User: The target is citrate lyase holo-[acyl-carrier protein] synthase from Bacillota, and the starting design is a 64-residue minibinder.

Target sequence: MTATQLITLEQLLEAREFRASHQKELIEKYRLPLVSFTVNMPGESKKTPDSSIIFREGCNALVKKLKETDCGLEYYDSKNPDTGFEAFFVVKTDERSLKALMLKIENEHPLGRLFDLDVIGVDGRPISRETLGNSKRKCLLCEQAAHICARNRGHTVETLIEKIHSMVDSYIKIIS

Starting design: MSEELDKFLDLLDDGESINFGFYLYKHPDVFEKAFDKASKEYSDYDEDFKNAFLREALEVAKAQ

Co-folded model of the target and the binder:
């Protein structure tokens, strides 16, 4: 079954509230920082063959990075709402180190620009890339920062989706 | 509204910009109402303002 569901603004906002509630629950239970992983997917269709591959590869990359750096994974779960795949990783390391590792994945992985590896500290607040001195990420299609490109409406959603598909297709061909 | 939307988009991180940018441009009525309400609570455009905005946006969207 490959039916595409169009997601409304209400659904997306509601999913964000549920995600935040789950993050709070995990922080209170474990008192460790966590990674909240979602896929960067523009437009109204959030669950597609491309986003499924991106989600799988992002989770694999994160687990591999934690093993390489001997970080303990205290808890893991995932959710599959209509608004897109979500994963949560509670990690035995300090939150600044965790953020640095997630930024490394986002910067180095071939699909890393499509990963949203949001690090939530033990106080329940996100750790920004600017807090570590990093600049905001660039647009998928041009050299402008992603938030500036979105603000200027520099590219259509259709063009961004086509670029994402191209990135996934190229990645799959390389690893096969 | 365009100027206010631009200011709000500066608060979004990379993932939020990709996920929400399309929707905020498509729903100016939701944006305007939520921005007005958040602006009455918070004068600084920071994480607290963003969270207040998104909370109010959900309430406005539910009322639609």
């Amino acid at each position: 079954m490959t039916a595409t569901q169009l997601i409304t603004l209400e659904q997306l906002l509601e999913a964000r509230e549920f995600r935040a509630s789950h993050q709070k629950e995990l922080i209170e239970k474990y008192r460790l920082p966590l990674v909240s992983f979602t896929v960067n997917m523009p437009g109204e269709s959030k669950k597609t063959p491309d986003s499924s591959i991106i989600f799988r590869e992002g989770c694999n990359a994160l687990v591999k990075k934690l093993k390489e750096t001997d970080c303990g994974l205290e808890y893991y779960d995932s959710k599959n709402p209509d608004t897109g795949f979500e994963a949560f990783f509670v990690v035995k390391t300090d939150e600044r180190s965790l953020k640095a590792l997630m930024l490394k994945i986002e910067n180095e992985h071939p699909l890393g620009r499509l990963f949203d590896l949001d690090v939530i500290g033990v106080d329940g607040r996100p750790i920004s890339r600017e807090t570590l001195g990093n600049s905001k990420r660039k647009c998928l299609l041009c050299e402008q920062a992603a938030h500036i490109c979105a603000r200027n409406r520099g590219h259509t959603v259709e063009t961004l989706i086509e670029k994402i598909h191209s990135m996934v297709d190229s990645y799959i061909k390389i690893i096969s | 509204m365009s100027e206010e939307l631009d200011k709000f988009l500066d608060l979004l991180d990379d993932g939020e910009s990709i996920n929400f940018g399309f929707y905020l441009y498509k729903h100016p009525d939701v944006f305007e109402k939520a921005f007005d309400k958040a602006s009455k609570e918070y004068s600084d455009y920071d994480e607290d303002f963003k969270n207040a905005f998104l909370r109010e946006a959900l309430e406005v969207a539910k009322a639609q």

How does the binder sit?

Reply: Its helix 2 lays F20 and Y23 against target L9 and L12. Helix 4 runs along target E10, L13, E14 and R16, while helix 1 meets target R151. The structures are modelled, so every effect on binding is a prediction, not a measurement. Each mutant is compared with the reference, the best design so far.

User: Binder D10 forms a salt bridge with target R151. What does D10->L do?

Reply: Computed binding stays about level. The bridge gives way to a backbone hydrogen bond with target K136, which may offset it.

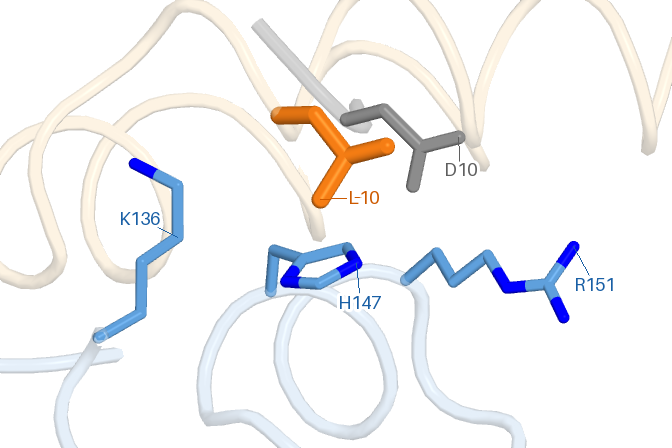
D10->L near target K136, H147 and R151, with the old side chain gray, the new one orange and target residues blue. These views use one predicted model apiece and draw its polar contacts as dashes; a bond that most other predictions lack is treated as absent in the text.

User: What about L58->S, where the leucine rests against target L13 and E14?

Reply: It is a predicted loss. Serine still touches target L13 and hydrogen-bonds to E17, but probably covers less surface.

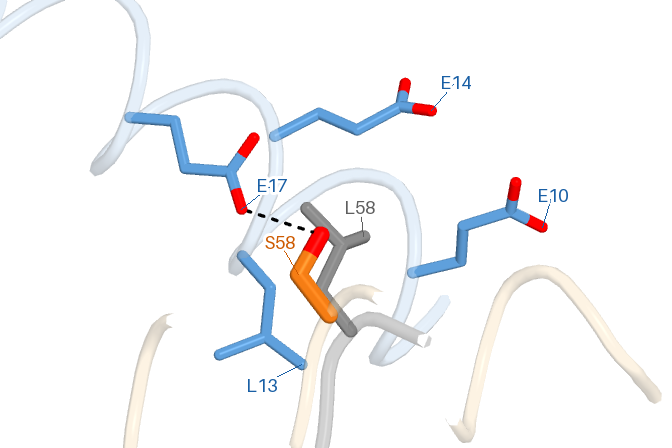
L58->S beside target L13, E14 and E17.

User: Binder K50 sits near the like charge of target R16. How does K50->I fare?

Reply: This mutant is predicted to bind more weakly. Isoleucine hardly reaches target R16, and binder L9 loses target R151, which may outweigh any relief from repulsion.

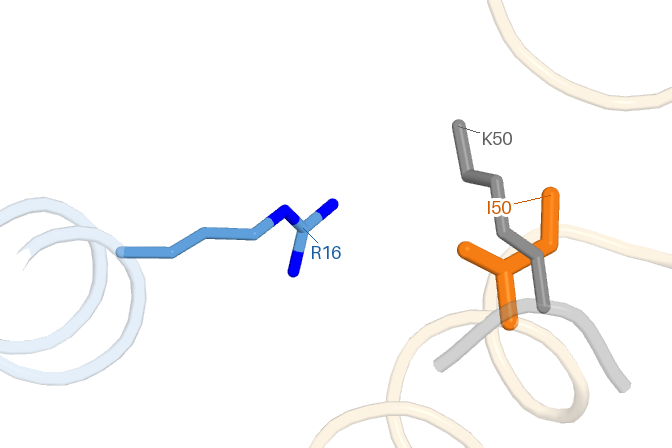
K50->I beside target R16.

User: And L58->Y, at the leucine touching target L13 and E14?

Reply: Predicted binding is essentially unchanged. Tyrosine spreads across target E10, L13, E14 and E17 and hydrogen-bonds to E14. The ring seems to fit without adding an advantage.

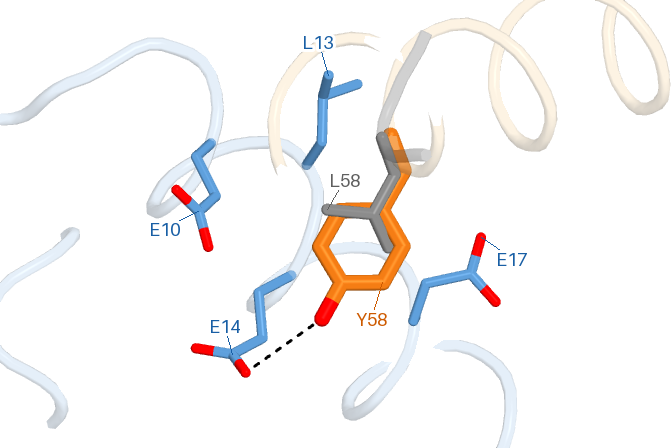
L58->Y with target E10, L13, E14 and E17.

User: Binder F20 contacts target L9, L12, L13 and R16. What happens with F20->G?

Reply: The edit is computed to be about neutral. Glycine makes no lasting contact, but the binder shifts, bringing its F31 onto target L9 and its E47 onto target R125. That rearrangement may compensate for the missing ring.

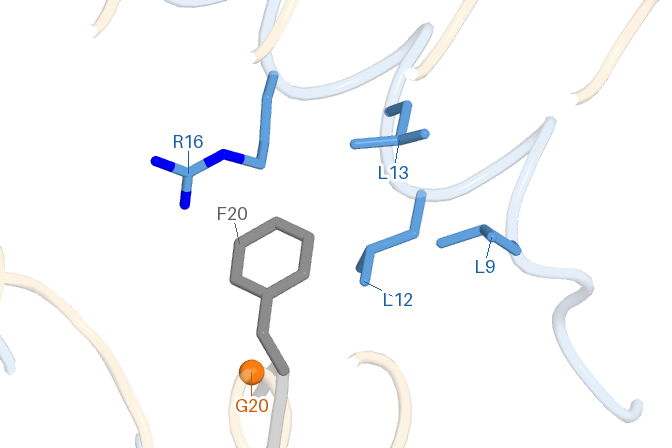
F20->G with target L9, L12, L13 and R16.

User: What if L58->T replaces the leucine against target L13 and E14?

Reply: Computed binding goes down. Threonine hydrogen-bonds to target E17 but leaves L13, suggesting that a short polar side chain cannot replace leucine's nonpolar contact.

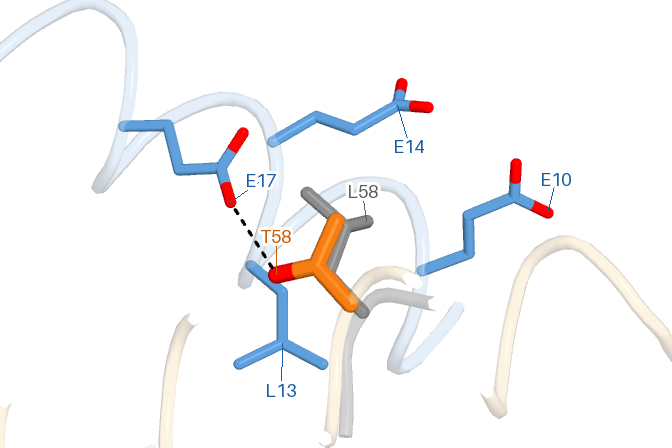
L58->T beside target L13, E14 and E17.

User: Binder L58 lies against target E14 as well as L13. What does L58->R do?

Reply: It is predicted to weaken binding. Arginine keeps target L13 and forms salt bridges with E14 and E17. These may not repay the cost of ordering a long side chain and stripping water from the charges.

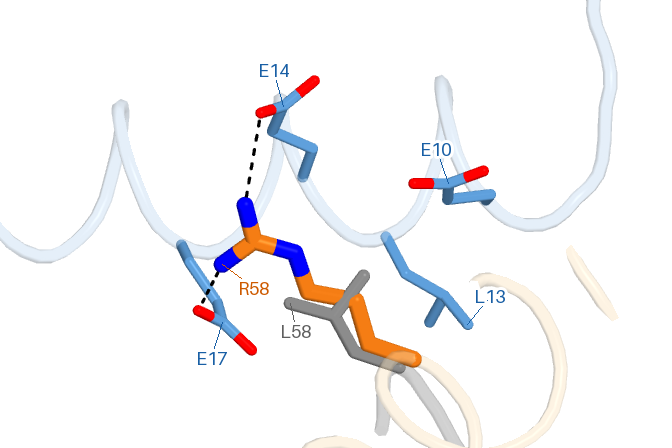
L58->R beside target L13, E14 and E17.

User: Near the end of helix 4, binder K62 touches target E10. How about K62->R?

Reply: No real change is predicted. Arginine keeps that contact and adds a salt bridge to target E14, perhaps too exposed to water to matter.

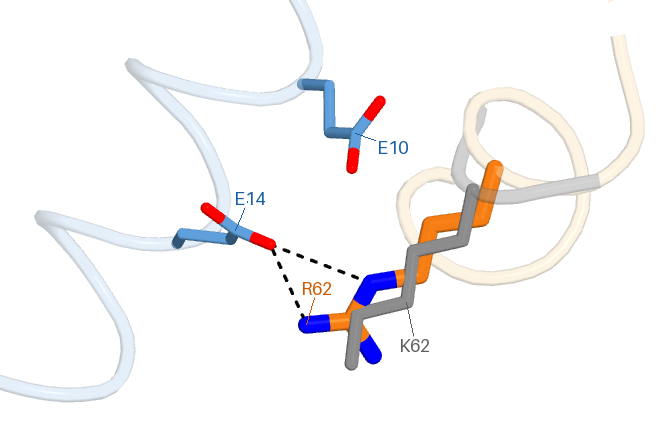
K62->R with target E10 and E14.

User: Binder L54, also in helix 4, leans on target L13 and R16. What follows from L54->D?

Reply: The result is a large predicted loss. The binder cannot be placed reliably, so its new contacts are unknown. A likely cause is putting a charge against the nonpolar target L13.

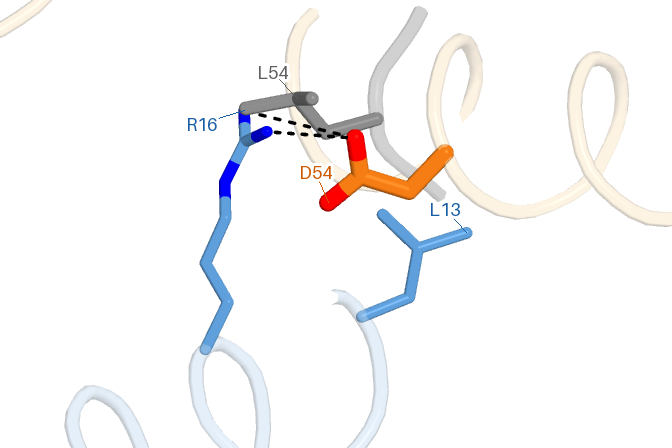
L54->D with target L13 and R16.

User: And L58->M, swapping the leucine at target L13 and E14?

Reply: That is computed to be strongly unfavorable. Methionine touches the same residues, while binder H27 loses target L9. The contacts do not explain so large a drop.

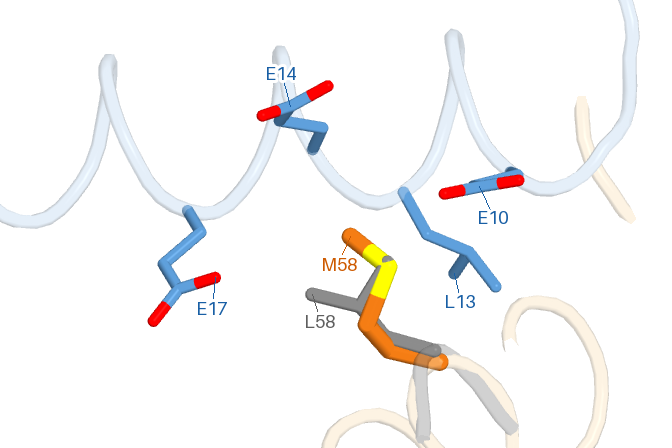
L58->M beside target L13 and E14.

User: Binder A57 in helix 4 only grazes target L13. What does A57->I do?

Reply: Computed binding goes down. Isoleucine reaches target L9 and L13, but binder H27 and A61 lose target L9 and E10, respectively. The added bulk may push those neighbors away.

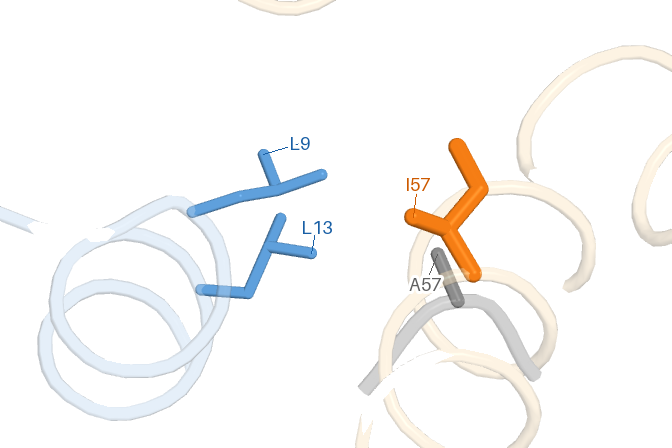
A57->I with target L9 and L13.

User: In helix 2, binder N19 lightly brushes target L12, V39, M41 and K46. What about N19->E?

Reply: This mutant is predicted to bind more tightly and replaces the starting design as the reference. Glutamate lies against target L12 and forms salt bridges with R16 and R19, so matching their positive charge probably helps. Elsewhere, binder F31 settles against target L9.

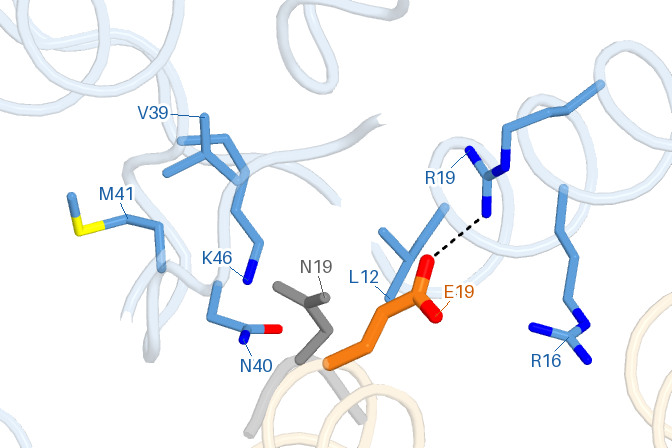
N19->E with target L12, R16, R19 and K46.

User: Binder D6 in helix 1 now has only faint contact with target R151. How does D6->E fare?

Reply: It is a predicted gain, and the edit joins N19->E in the reference. Glutamate also only skims target R151, so the local contact offers no explanation. Farther off, binder F22 gains target G43 and binder A61 meets target E10, while binder L54 eases away from target L13.

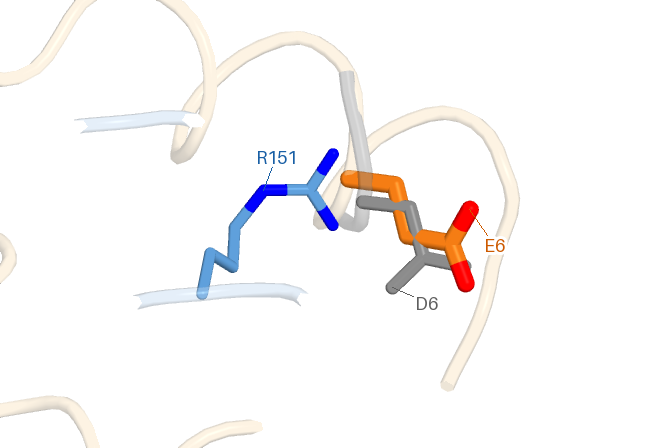
D6->E beside target R151.

User: The binder's own L9 rests on target R151. What does L9->I change?

Reply: Predicted binding holds steady, so leucine stays. Isoleucine touches target H147 as well as R151, and either nonpolar shape seems to serve.

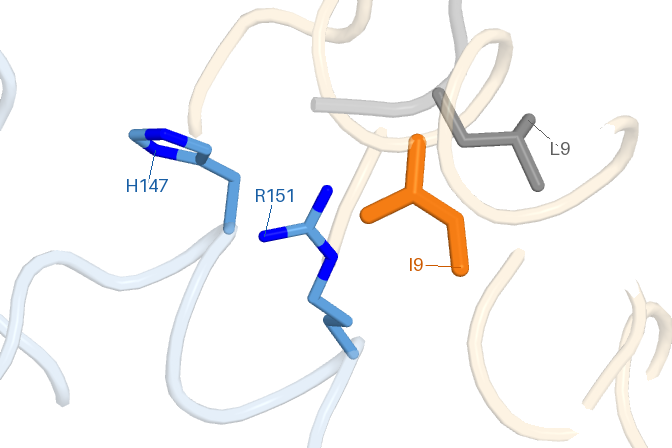
Binder L9->I with target H147 and R151.

User: What about E6->K, reversing the charge that skims target R151?

Reply: It is computed to make little difference, and the reference keeps E6. Lysine's contact with target R151 is also marginal, which suggests that charge is not what matters at this position.

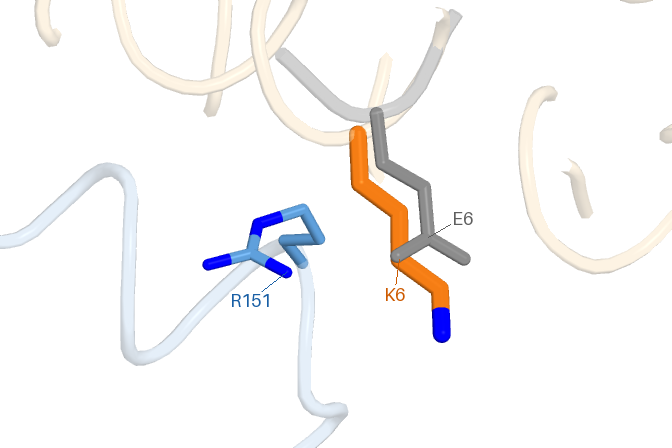
E6->K beside target R151.

User: Binder F31 in helix 3 sits against target L9. What happens with F31->V?

Reply: The mutant is predicted to bind far more weakly. Valine has no stable contact with the target, and binder D14 loses a salt bridge to target R113. Although binder F20 picks up target L9, the reach of the F31 ring appears important.

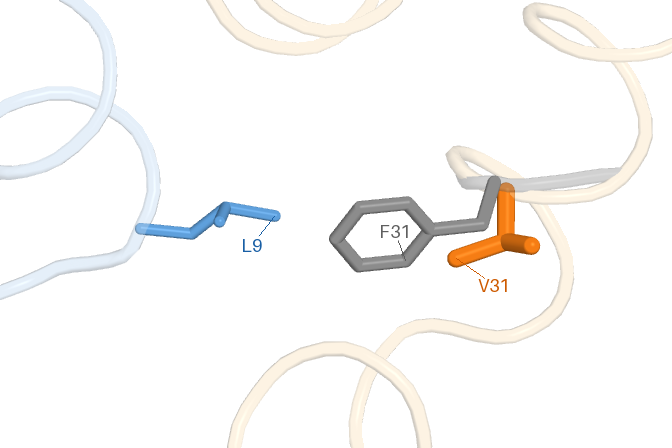
F31->V beside target L9.

User: Binder L54 is now only loosely touching target L13 and R16. How about L54->F?

Reply: Computed binding goes up, and the edit enters the reference. Phenylalanine presses against both residues, probably filling space that leucine leaves open. Binder E6 also gains a salt bridge to target R151, and binder E19 a backbone hydrogen bond with target K46.

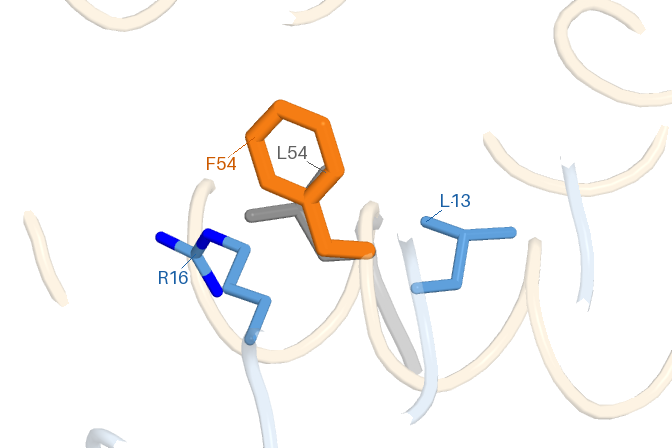
L54->F with target L13 and R16.

User: On this reference, binder K62 still touches target E10. What does K62->R do here?

Reply: Predicted binding is again about the same, so lysine stays. Arginine adds the same salt bridge to target E14, which seems to count for little in either setting.

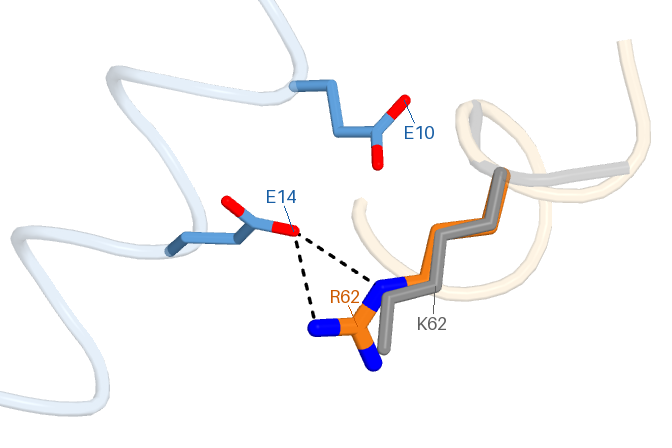
K62->R in the F54 background, with target E10 and E14.

User: Which design is best overall?

Reply: The one carrying D6->E, N19->E and L54->F. It is predicted to bind far more tightly than the start, and its interface is modelled with confidence.

Final design: MSEELEKFLDLLDDGESIEFGFYLYKHPDVFEKAFDKASKEYSDYDEDFKNAFFREALEVAKAQ

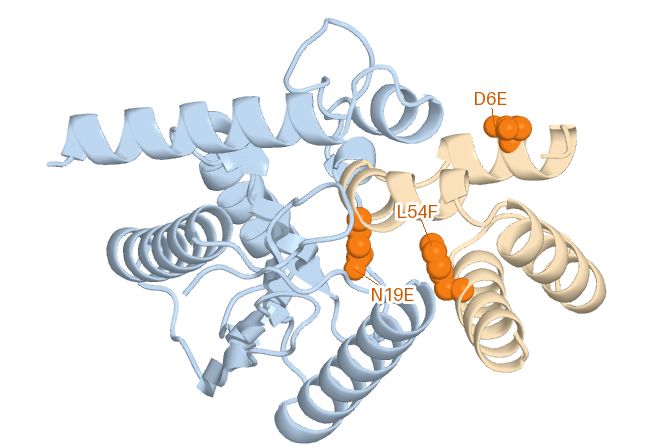
The whole final complex, with the target pale blue, the binder pale orange and the side chains that differ from the start as orange spheres.

User: What does this target want from a binder?

Reply: The predictions favor nonpolar cover over target L9, L12 and L13, with aromatic rings at binder positions 31 and 54. Binder F20 and Y23 also lie on this patch, though F20 appears dispensable in the starting design and Y23 is untested. Beside the patch, they favor glutamate at binder position 19, within reach of target R16 and R19.

At binder position 58, leucine and tyrosine do about equally well. At position 6, glutamate is favored over aspartate, but lysine does about as well. Binder positions 9, 10 and 62 tolerate the edits tried, and an extra salt bridge does not by itself bring a predicted gain.

The predictions argue most strongly against aspartate at binder position 54, valine at 31 and methionine at 58. They also disfavor serine, threonine or arginine at 58, and isoleucine at 50 or 57.